# Shaping a nanobody against a RelE/ParE family toxin

The target is a RelE/ParE family toxin from a type II toxin-antitoxin system of Cyclobacteriaceae. Its binding site is mostly helical, with an adjoining strand, and mixes hydrophobic and charged side chains.

Target sequence: MKYSLHFIEEARLDIKEAFQWYDSKLPELGNSFLDSLYKSLEVIERNPYQYQIQLRSIRKAVLKRFPYLVIFTIKGQRVIVLGVIHSSRNPTVWKKRT

Starting nanobody (VHH): QVQLVESGGGLVQAGGSLRLSCAASGSIGRIYSMGWYRQAPGKQREVVATSVSDEITIYADSVKGRFTISRDNDKNTVDLQMNNLKPEDTADYYCRATQRKSALYIEAYWGQGTQVTVSS

This is the structural model for those sequences.
């Protein structure tokens, strides 16, 4: 069974900000971030329930090679990405985004 | 295996416009991102614009408001409309696409490039 991915506006902005940050530091680093993100999103899309609930219905996945978390919830056949957040950030950042 | 073919490059005067096109062909599975990158002589390759998952578009700050990326998932094409071109836009422009190869692997593909020259 395959889920569809959806992003709230704040999550789309998270991705743009992270990409621009890495791209400004080294050539190709922004691409590496996006590729790592895409790999994580594909895993989530295939089996989002494998991820432990953190709070209420919110789950998180850790990106490989980058200190970022994908914060999401599941509604029916939809995976709703609530955030792509630096792992050092205060959790209240995504808790406001339901 | 995926092949990417760019077209639409050329010589244009400052203030002019060009439209680049990139078409993916071959063993096409799900393409999650398609975008445009450029490399000027003596410089590192940089992103110009990229489309991720149809919901996310990223532009380099230097091209915002002047360039527009558009993607056609039925044709597996990505176009770059470049308006108000400046001499600093002179570069080789490359198409990049990524697709899933297996359950755990994605693969990135690059085109051969198309030259854009903007004269003053």
């Amino acid at each position: 069974m395959k889920y569809s991915l959806h992003f709230i506006e704040e999550a789309r902005l998270d991705i743009k900000e992270a990409f621009q940050w890495y791209d400004s530091k080294l050539p190709e680093l922004g691409n590496s971030f996006l590729d790592s993100l895409y790999k994580s999103l594909e895993v989530i899309e295939r089996n989002p329930y494998q991820y432990q609930i953190q709070l209420r219905s919110i789950r998180k996945a850790v990106l490989k090679r980058f200190p970022y978390l994908v914060i999401f919830t599941i509604k029916g056949q939809r995976v709703i990405v609530l955030g792509v957040i630096h792992s050092s950030r205060n959790p209240t950042v995504w808790k406001k985004r339901t | 295996q995926v092949q990417l073919v760019e077209s639409g490059g050329g010589l244009v005067q400052a203030g002019g416009s060009l439209r680049l096109s990139c078409a993916a062909s071959g063993s096409i599975g799900r393409i999650y991102s398609m975008g445009w990158y450029r490399q000027a002589p003596g410089k590192q390759r940089e992103v110009v614009a990229t489309s991720v998952s149809d919901e996310i578009t990223i532009y380099a700050d230097s091209v915002k408001g002047r360039f527009t990326i558009s993607r056609d998932n039925d044709k597996n094409t990505v176009d770059l409309q470049m308006n108000n071109l400046k001499p600093e836009d002179t570069a080789d422009y490359y198409c990049r696409a990524t697709q899933r190869k297996s359950a755990l692997y994605i693969e990135a593909y690059w085109g051969q490039g198309t030259q854009v020259t903007v004269s003053s």

Numbering is sequential along each chain, rather than by an antibody scheme. At the start, the nanobody's CDR2 loop lies against target Phe7, Arg12, Ile15, Lys16, Phe19 and Leu34, while CDR1 and CDR3 meet the helix bearing target Asn31, Asp35, Tyr38 and Glu42.

The structures and binding effects described here are computed predictions, not measurements. Each candidate adds mutations to the best nanobody so far, the incumbent, and is compared with it. Mutations carry forward only when a candidate becomes the incumbent.

## 1. Arg30Tyr and Ile58Asp

Arg30 in CDR1 forms salt bridges with target Glu42 and Glu45, and Ile58 in CDR2 rests against target Lys16, Phe19 and Leu34. What happens when one loses a charge and the other gains one?

Result: The pair is predicted to impair binding severely, and no reliable pose emerges. Lost salt bridges or a carboxylate on a hydrophobic surface could each be responsible.

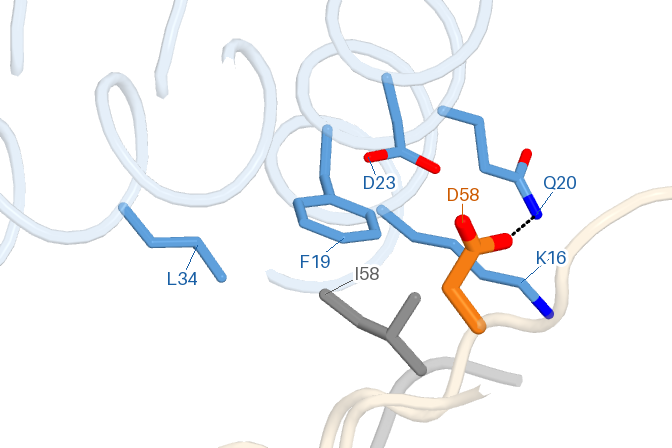
Ile58Asp is shown with the old side chain in gray, the new in orange, and target Lys16, Phe19, Gln20, Asp23 and Leu34 in blue. Only one of the repeated predictions is pictured each time, with dashes for its possible hydrogen bonds; only those that persist from model to model count as bonds in the text.

## 2. Ile56Val and Ile106Phe

Ile56 in CDR2 contacts target Phe7, Arg12 and Ile15, while Ile106 in CDR3 meets target Asp35, Tyr38 and Lys39. What does shrinking the first and enlarging the second do?

Result: Predicted binding is about the same. Val56 keeps only Ile15 and Phe106 loses Asp35, suggesting some latitude in packing.

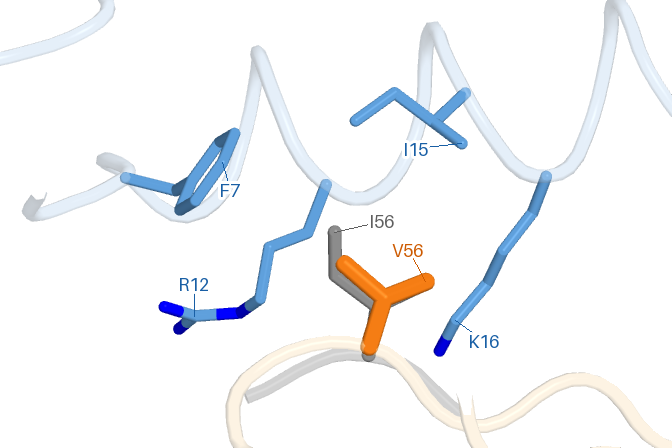
Ile56Val appears beside target Phe7, Arg12, Ile15 and Lys16.

## 3. Thr50Ser and Leu104Ile

Thr50 in CDR2 grazes target Leu34, and Leu104 in CDR3 has no consistent partner. How do two conservative mutations fare?

Result: They are predicted to diminish binding. The complex cannot be placed with confidence, and the sparse original contacts do not explain why.

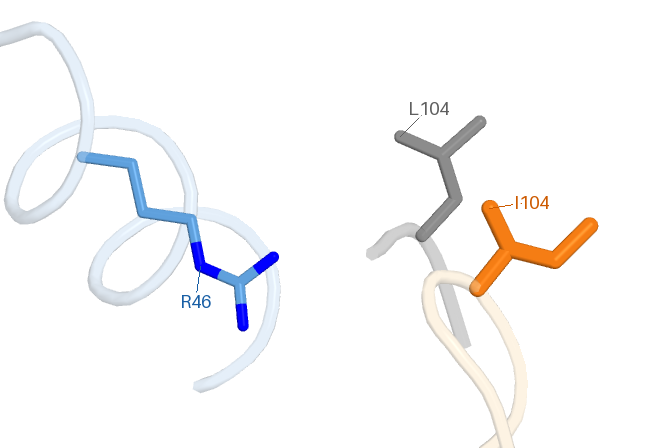
Leu104Ile is drawn with target Arg46.

## 4. Glu55Tyr and Ile58Leu

Glu55 in CDR2 hydrogen-bonds to the backbone of target Phe7 and pairs with target Arg12. Ile58 lies on target Lys16, Phe19 and Leu34. What follows from an aromatic ring and a differently branched chain?

Result: Predicted binding hardly moves. Tyr55 trades the salt bridge for a backbone hydrogen bond to Arg12 and lies against target Leu5 and Phe7. Leu58 keeps all three partners, so either hydrophobe seems to serve.

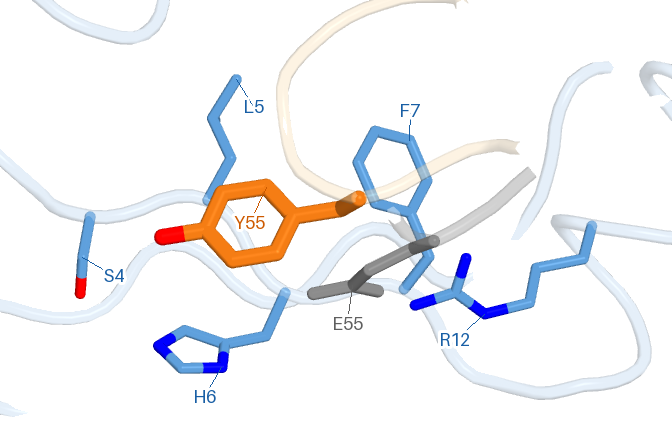
Glu55Tyr is shown near target Leu5, His6, Phe7 and Arg12.

## 5. Thr57Met and Arg100Lys

Thr57 in CDR2 brushes target Lys16. Arg100 in CDR3 forms a salt bridge with target Glu42, close to the like-charged target Arg46. Do methionine and a different cation matter?

Result: Binding is predicted to stay level. Met57 remains peripheral, and Lys100 preserves both the salt bridge and the nearby like charge.

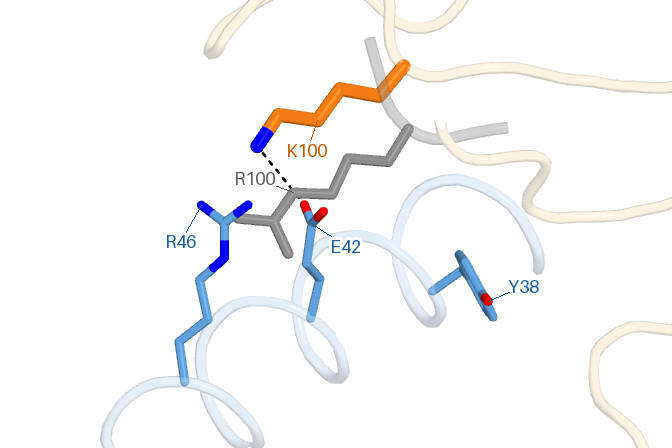
Arg100Lys appears with target Tyr38, Glu42 and Arg46.

## 6. Ser53Ile

Ser53 in CDR2 only just reaches target Phe7. What does a larger, nonpolar side chain do here?

Result: This mutation is predicted to boost binding greatly, and the candidate becomes the incumbent. Ile53 nestles among target Phe7, Leu37, Tyr38 and Leu41, while nanobody Glu55 and Ile56 stop packing against Phe7. The likely gain is burial of a hydrophobic patch that serine is too small and polar to cover.

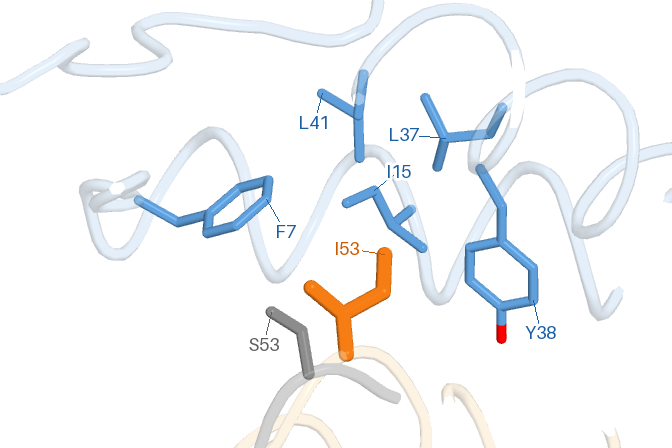
Ser53Ile is shown among target Phe7, Ile15, Leu37, Tyr38 and Leu41.

## 7. Asp54Gly

Asp54 in CDR2 makes no lasting target contact. What if its side chain is removed?

Result: No real change in binding is predicted. Gly54 gains a backbone hydrogen bond to target Arg12, while nanobody Ile53 loses target Leu37, perhaps an even trade.

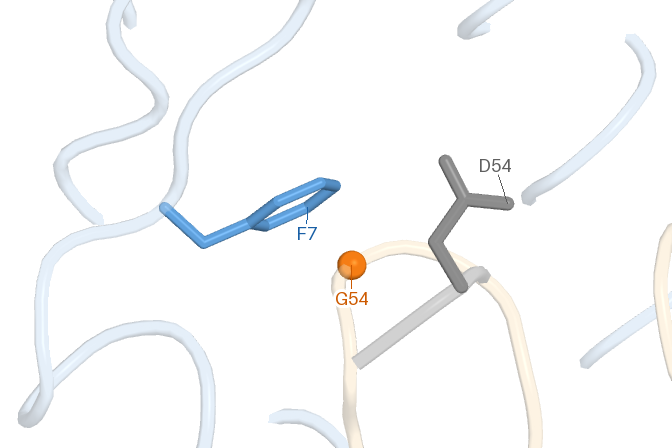
Asp54Gly is drawn near target Phe7, with the old nanobody laid onto the new pose.

## 8. Ser33Leu and Thr98Ser

Ser33 in CDR1 has no regular partner, and Thr98 in CDR3 skims target Asp35. What comes of adding bulk to one and trimming the other?

Result: Predicted binding stays much the same. Leu33 reaches target Leu34, but nanobody Ile56 loses target Arg12 amid other small shifts. An extra hydrophobic contact does not guarantee a gain.

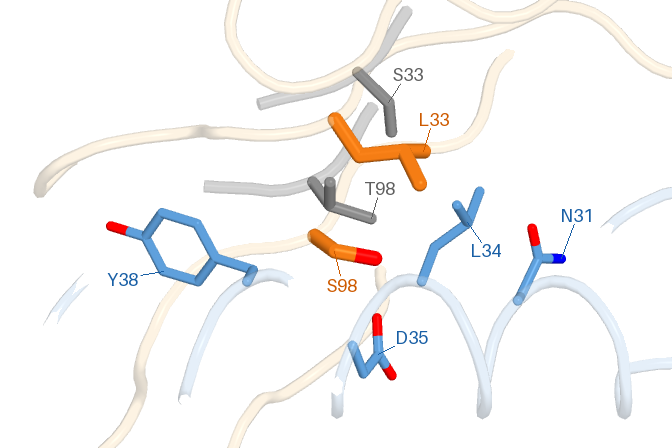
Ser33Leu and Thr98Ser appear with target Asn31, Leu34, Asp35 and Tyr38.

## 9. Tyr32Lys, Val52Ile and Leu104Val

Tyr32 in CDR1 leans on target Tyr38 and hydrogen-bonds to target Glu42. Val52 in CDR2 contacts target Leu34, and Leu104 grazes target Lys39. How does this trio fare?

Result: It is predicted to impair binding. Lys32 forms a salt bridge with Glu42 and Ile52 adds Tyr38, but the pose shifts. Nanobody Ile53 loses target Leu37, and nanobody Ile56 loses target Ile15 and Lys16, which may outweigh the additions.

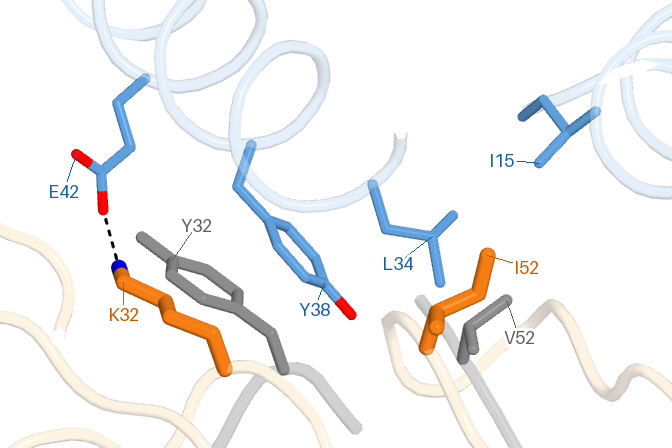
Tyr32Lys and Val52Ile are shown with target Ile15, Leu34, Tyr38 and Glu42.

## 10. Val52Phe and Arg100Leu

Val52 touches only target Leu34, and Arg100 pairs with target Glu42. What is the effect of adding a ring and removing a charge?

Result: Together they are predicted to improve binding, and both join the incumbent. Phe52 spans target Leu34, Leu37 and Tyr38, and Leu100 exchanges the salt bridge for contact with Tyr38. Broader hydrophobic coverage of the helix probably helps, though neither mutation is tested alone.

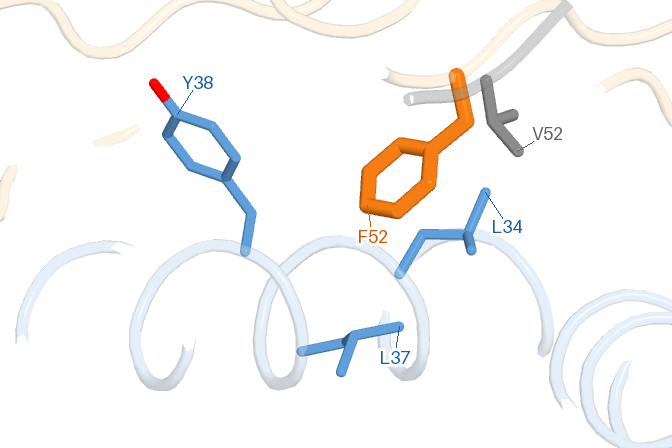
Val52Phe appears against target Leu34, Leu37 and Tyr38.

## 11. Arg96Val

Arg96 in CDR3 now forms a salt bridge with target Glu28 and lies along target Asn31. What happens with a short hydrophobe instead?

Result: Valine is predicted to diminish binding sharply, leaving no dependable pose. Arginine's reach and charge probably anchor this polar part of the site.

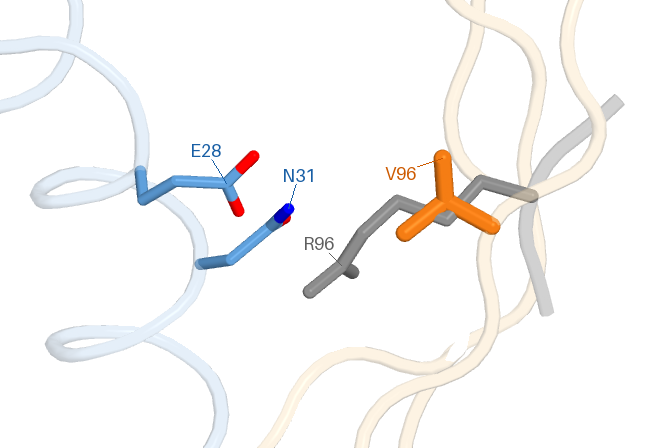
Arg96Val is drawn with target Glu28 and Asn31.

## 12. Thr98Ser, Leu104Gly and Ile106Thr

Thr98 and Leu104 lightly touch target Asp35 and Lys39, respectively, and Ile106 rests on both. What do three smaller CDR3 residues do?

Result: The combination is predicted to boost binding and becomes the incumbent. Ser98 stays marginal, Gly104 makes a backbone hydrogen bond to Lys39, and Thr106 keeps Lys39. Nanobody Phe52 also reaches target Leu41. Less bulk may let the interface settle, but no single mutation can take the credit.

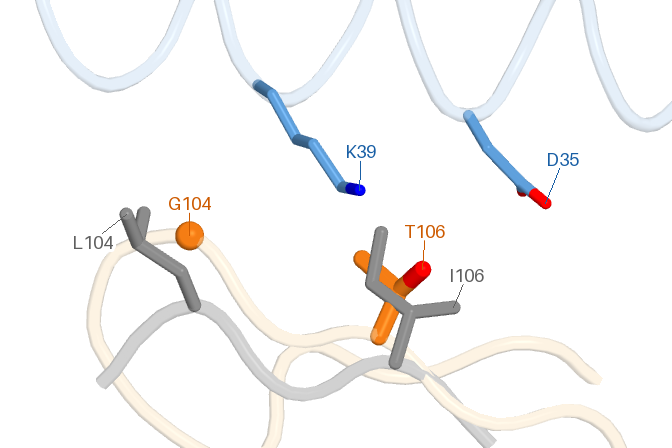
Ile106Thr and Leu104Gly are shown beside target Asp35 and Lys39.

## 13. Arg30His, Ile53Leu and Tyr59Pro

Arg30 engages target Tyr38 and Glu45 but sits near the like-charged target Lys2. Ile53 contacts target Phe7 and Tyr38, and Tyr59 in CDR2 has a backbone hydrogen bond to target Gln20. What if all three change?

Result: Binding is predicted to hold steady. Leu53 and Pro59 preserve their contacts. His30 merely brushes Tyr38, so the arginine's salt bridge appears dispensable here.

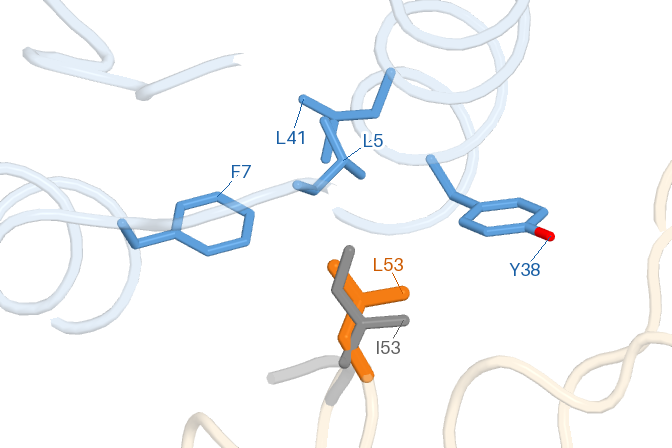
Ile53Leu appears among target Leu5, Phe7, Tyr38 and Leu41.

## 14. Phe52Val, Ala103Tyr and Gly104Phe

Phe52 covers target Leu34, Leu37, Tyr38 and Leu41. Ala103 has no stable partner, and the Gly104 backbone bonds to target Lys39. What does moving aromatic bulk from CDR2 to CDR3 do?

Result: The move is predicted to impair binding. Val52 retains only Leu34, both new rings scarcely meet the target, and the Lys39 hydrogen bond disappears. This fits a role for Phe52, although the CDR3 mutations may contribute.

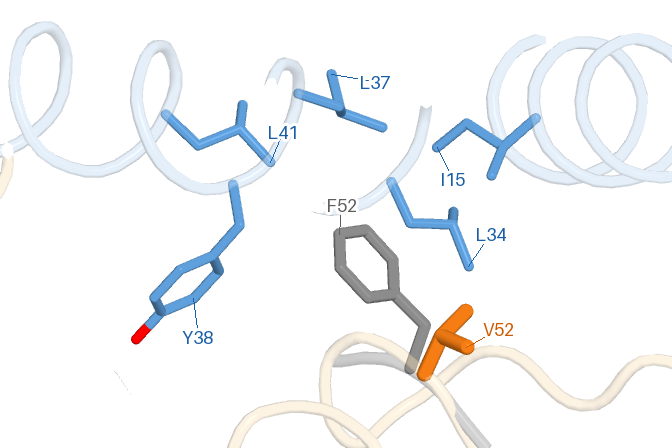
Phe52Val is shown with target Ile15, Leu34, Leu37, Tyr38 and Leu41.

## 15. Arg96Thr and Ser98Thr

Arg96 engages target Glu28 and Asn31, while Ser98 skims target Asp35. How does threonine fare at both positions?

Result: These mutations are predicted to diminish binding. Thr96 has no persistent contact, and Thr98 remains marginal. Given candidate 11, losing arginine is the likelier cause.

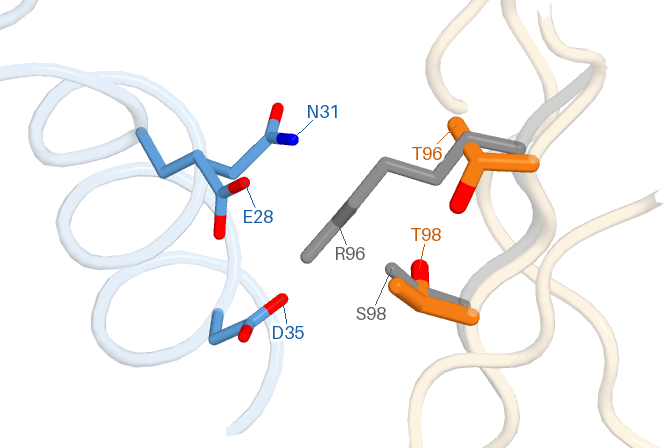
Arg96Thr and Ser98Thr appear with target Glu28, Asn31 and Asp35.

## 16. Ile53Leu and Tyr59Asn

Ile53 sits against target Phe7 and Tyr38, and Tyr59 hydrogen-bonds to target Gln20. What follows when leucine is paired with asparagine?

Result: Predicted binding is essentially unchanged, and those contacts persist. The bond from position 59 uses the backbone, which probably explains its tolerance. Nanobody Glu55 replaces its neighbor Asp54 as the partner of target Arg12.

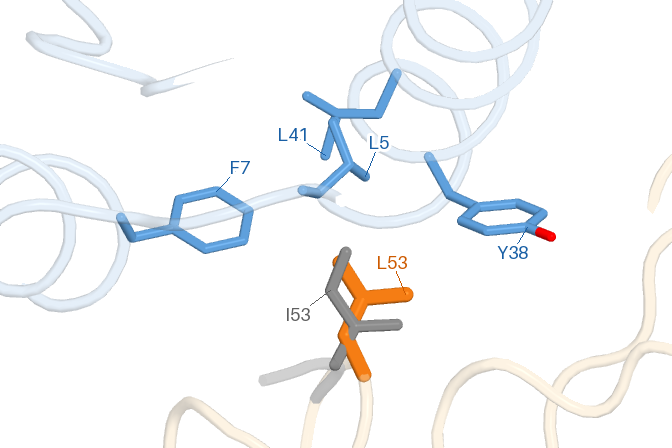
Ile53Leu is drawn beside target Leu5, Phe7, Tyr38 and Leu41.

## 17. Asp54Gly, Leu100Arg and Thr106Asp

Asp54 now bonds to target Arg12 and the backbone of target Phe7. Leu100 contacts target Tyr38 and Glu42, and Thr106 meets target Lys39. What does redistributing charge do?

Result: The predicted effect on binding is neutral. Gly54 keeps only a backbone bond to Arg12, Arg100 regains the Glu42 salt bridge, and Asp106 approaches the like-charged target Asp35. Gains and losses may cancel.

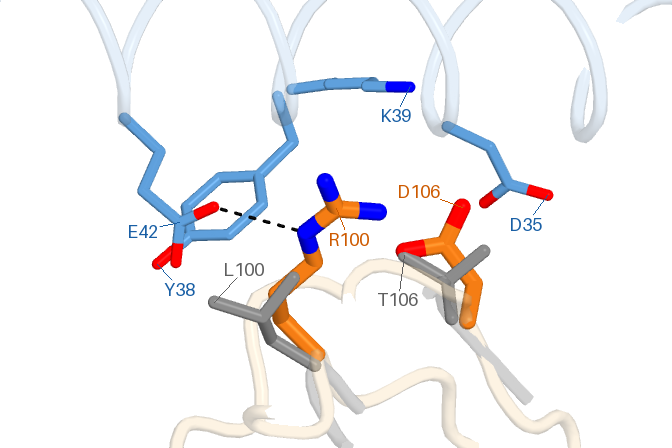
Leu100Arg and Thr106Asp are shown with target Asp35, Tyr38, Lys39 and Glu42.

## 18. Leu100Ile

Leu100 lies against target Tyr38 and Glu42. Does its branching matter?

Result: Binding is predicted to remain similar. Ile100 keeps Tyr38 and loses Glu42, suggesting that the latter contact adds little.

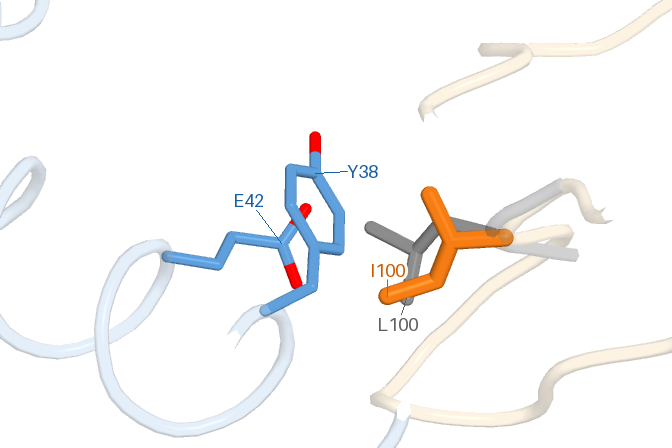
Leu100Ile appears beside target Tyr38 and Glu42.

## The final design

Candidate 12 is the overall best. Its accumulated mutations, Val52Phe, Ser53Ile, Thr98Ser, Arg100Leu, Leu104Gly and Ile106Thr, are predicted to improve binding greatly over the start, and its interface is modelled with confidence.

Final sequence: QVQLVESGGGLVQAGGSLRLSCAASGSIGRIYSMGWYRQAPGKQREVVATSFIDEITIYADSVKGRFTISRDNDKNTVDLQMNNLKPEDTADYYCRASQLKSAGYTEAYWGQGTQVTVSS

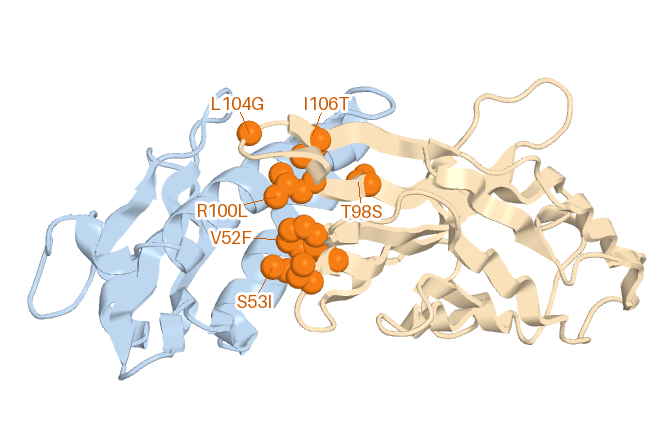
The final complex shows the target in pale blue and the nanobody in pale orange, with side chains that differ from the start as orange spheres.

## What this target wants from a binder

The predictions favor hydrophobic CDR2 side chains over target Phe7, Leu34, Leu37, Tyr38 and Leu41. The clearest evidence is for isoleucine at nanobody position 53, where leucine also serves. Phenylalanine at 52 is supported by combined mutations. Aliphatic residues at 56 and 58 extend the coverage to target Ile15 and Phe19.

In CDR3, the predictions favor arginine at 96, reaching target Glu28 and Asn31, and small residues at 98, 104 and 106 as a group. Positions 54, 59 and 100 accept varied side chains.

Above all, the predictions argue against short, uncharged residues at 96 or a return to serine at 53. Aspartate at 58, lysine at 32, and isoleucine, valine or phenylalanine at 104 also merit caution, although each appears only alongside other mutations.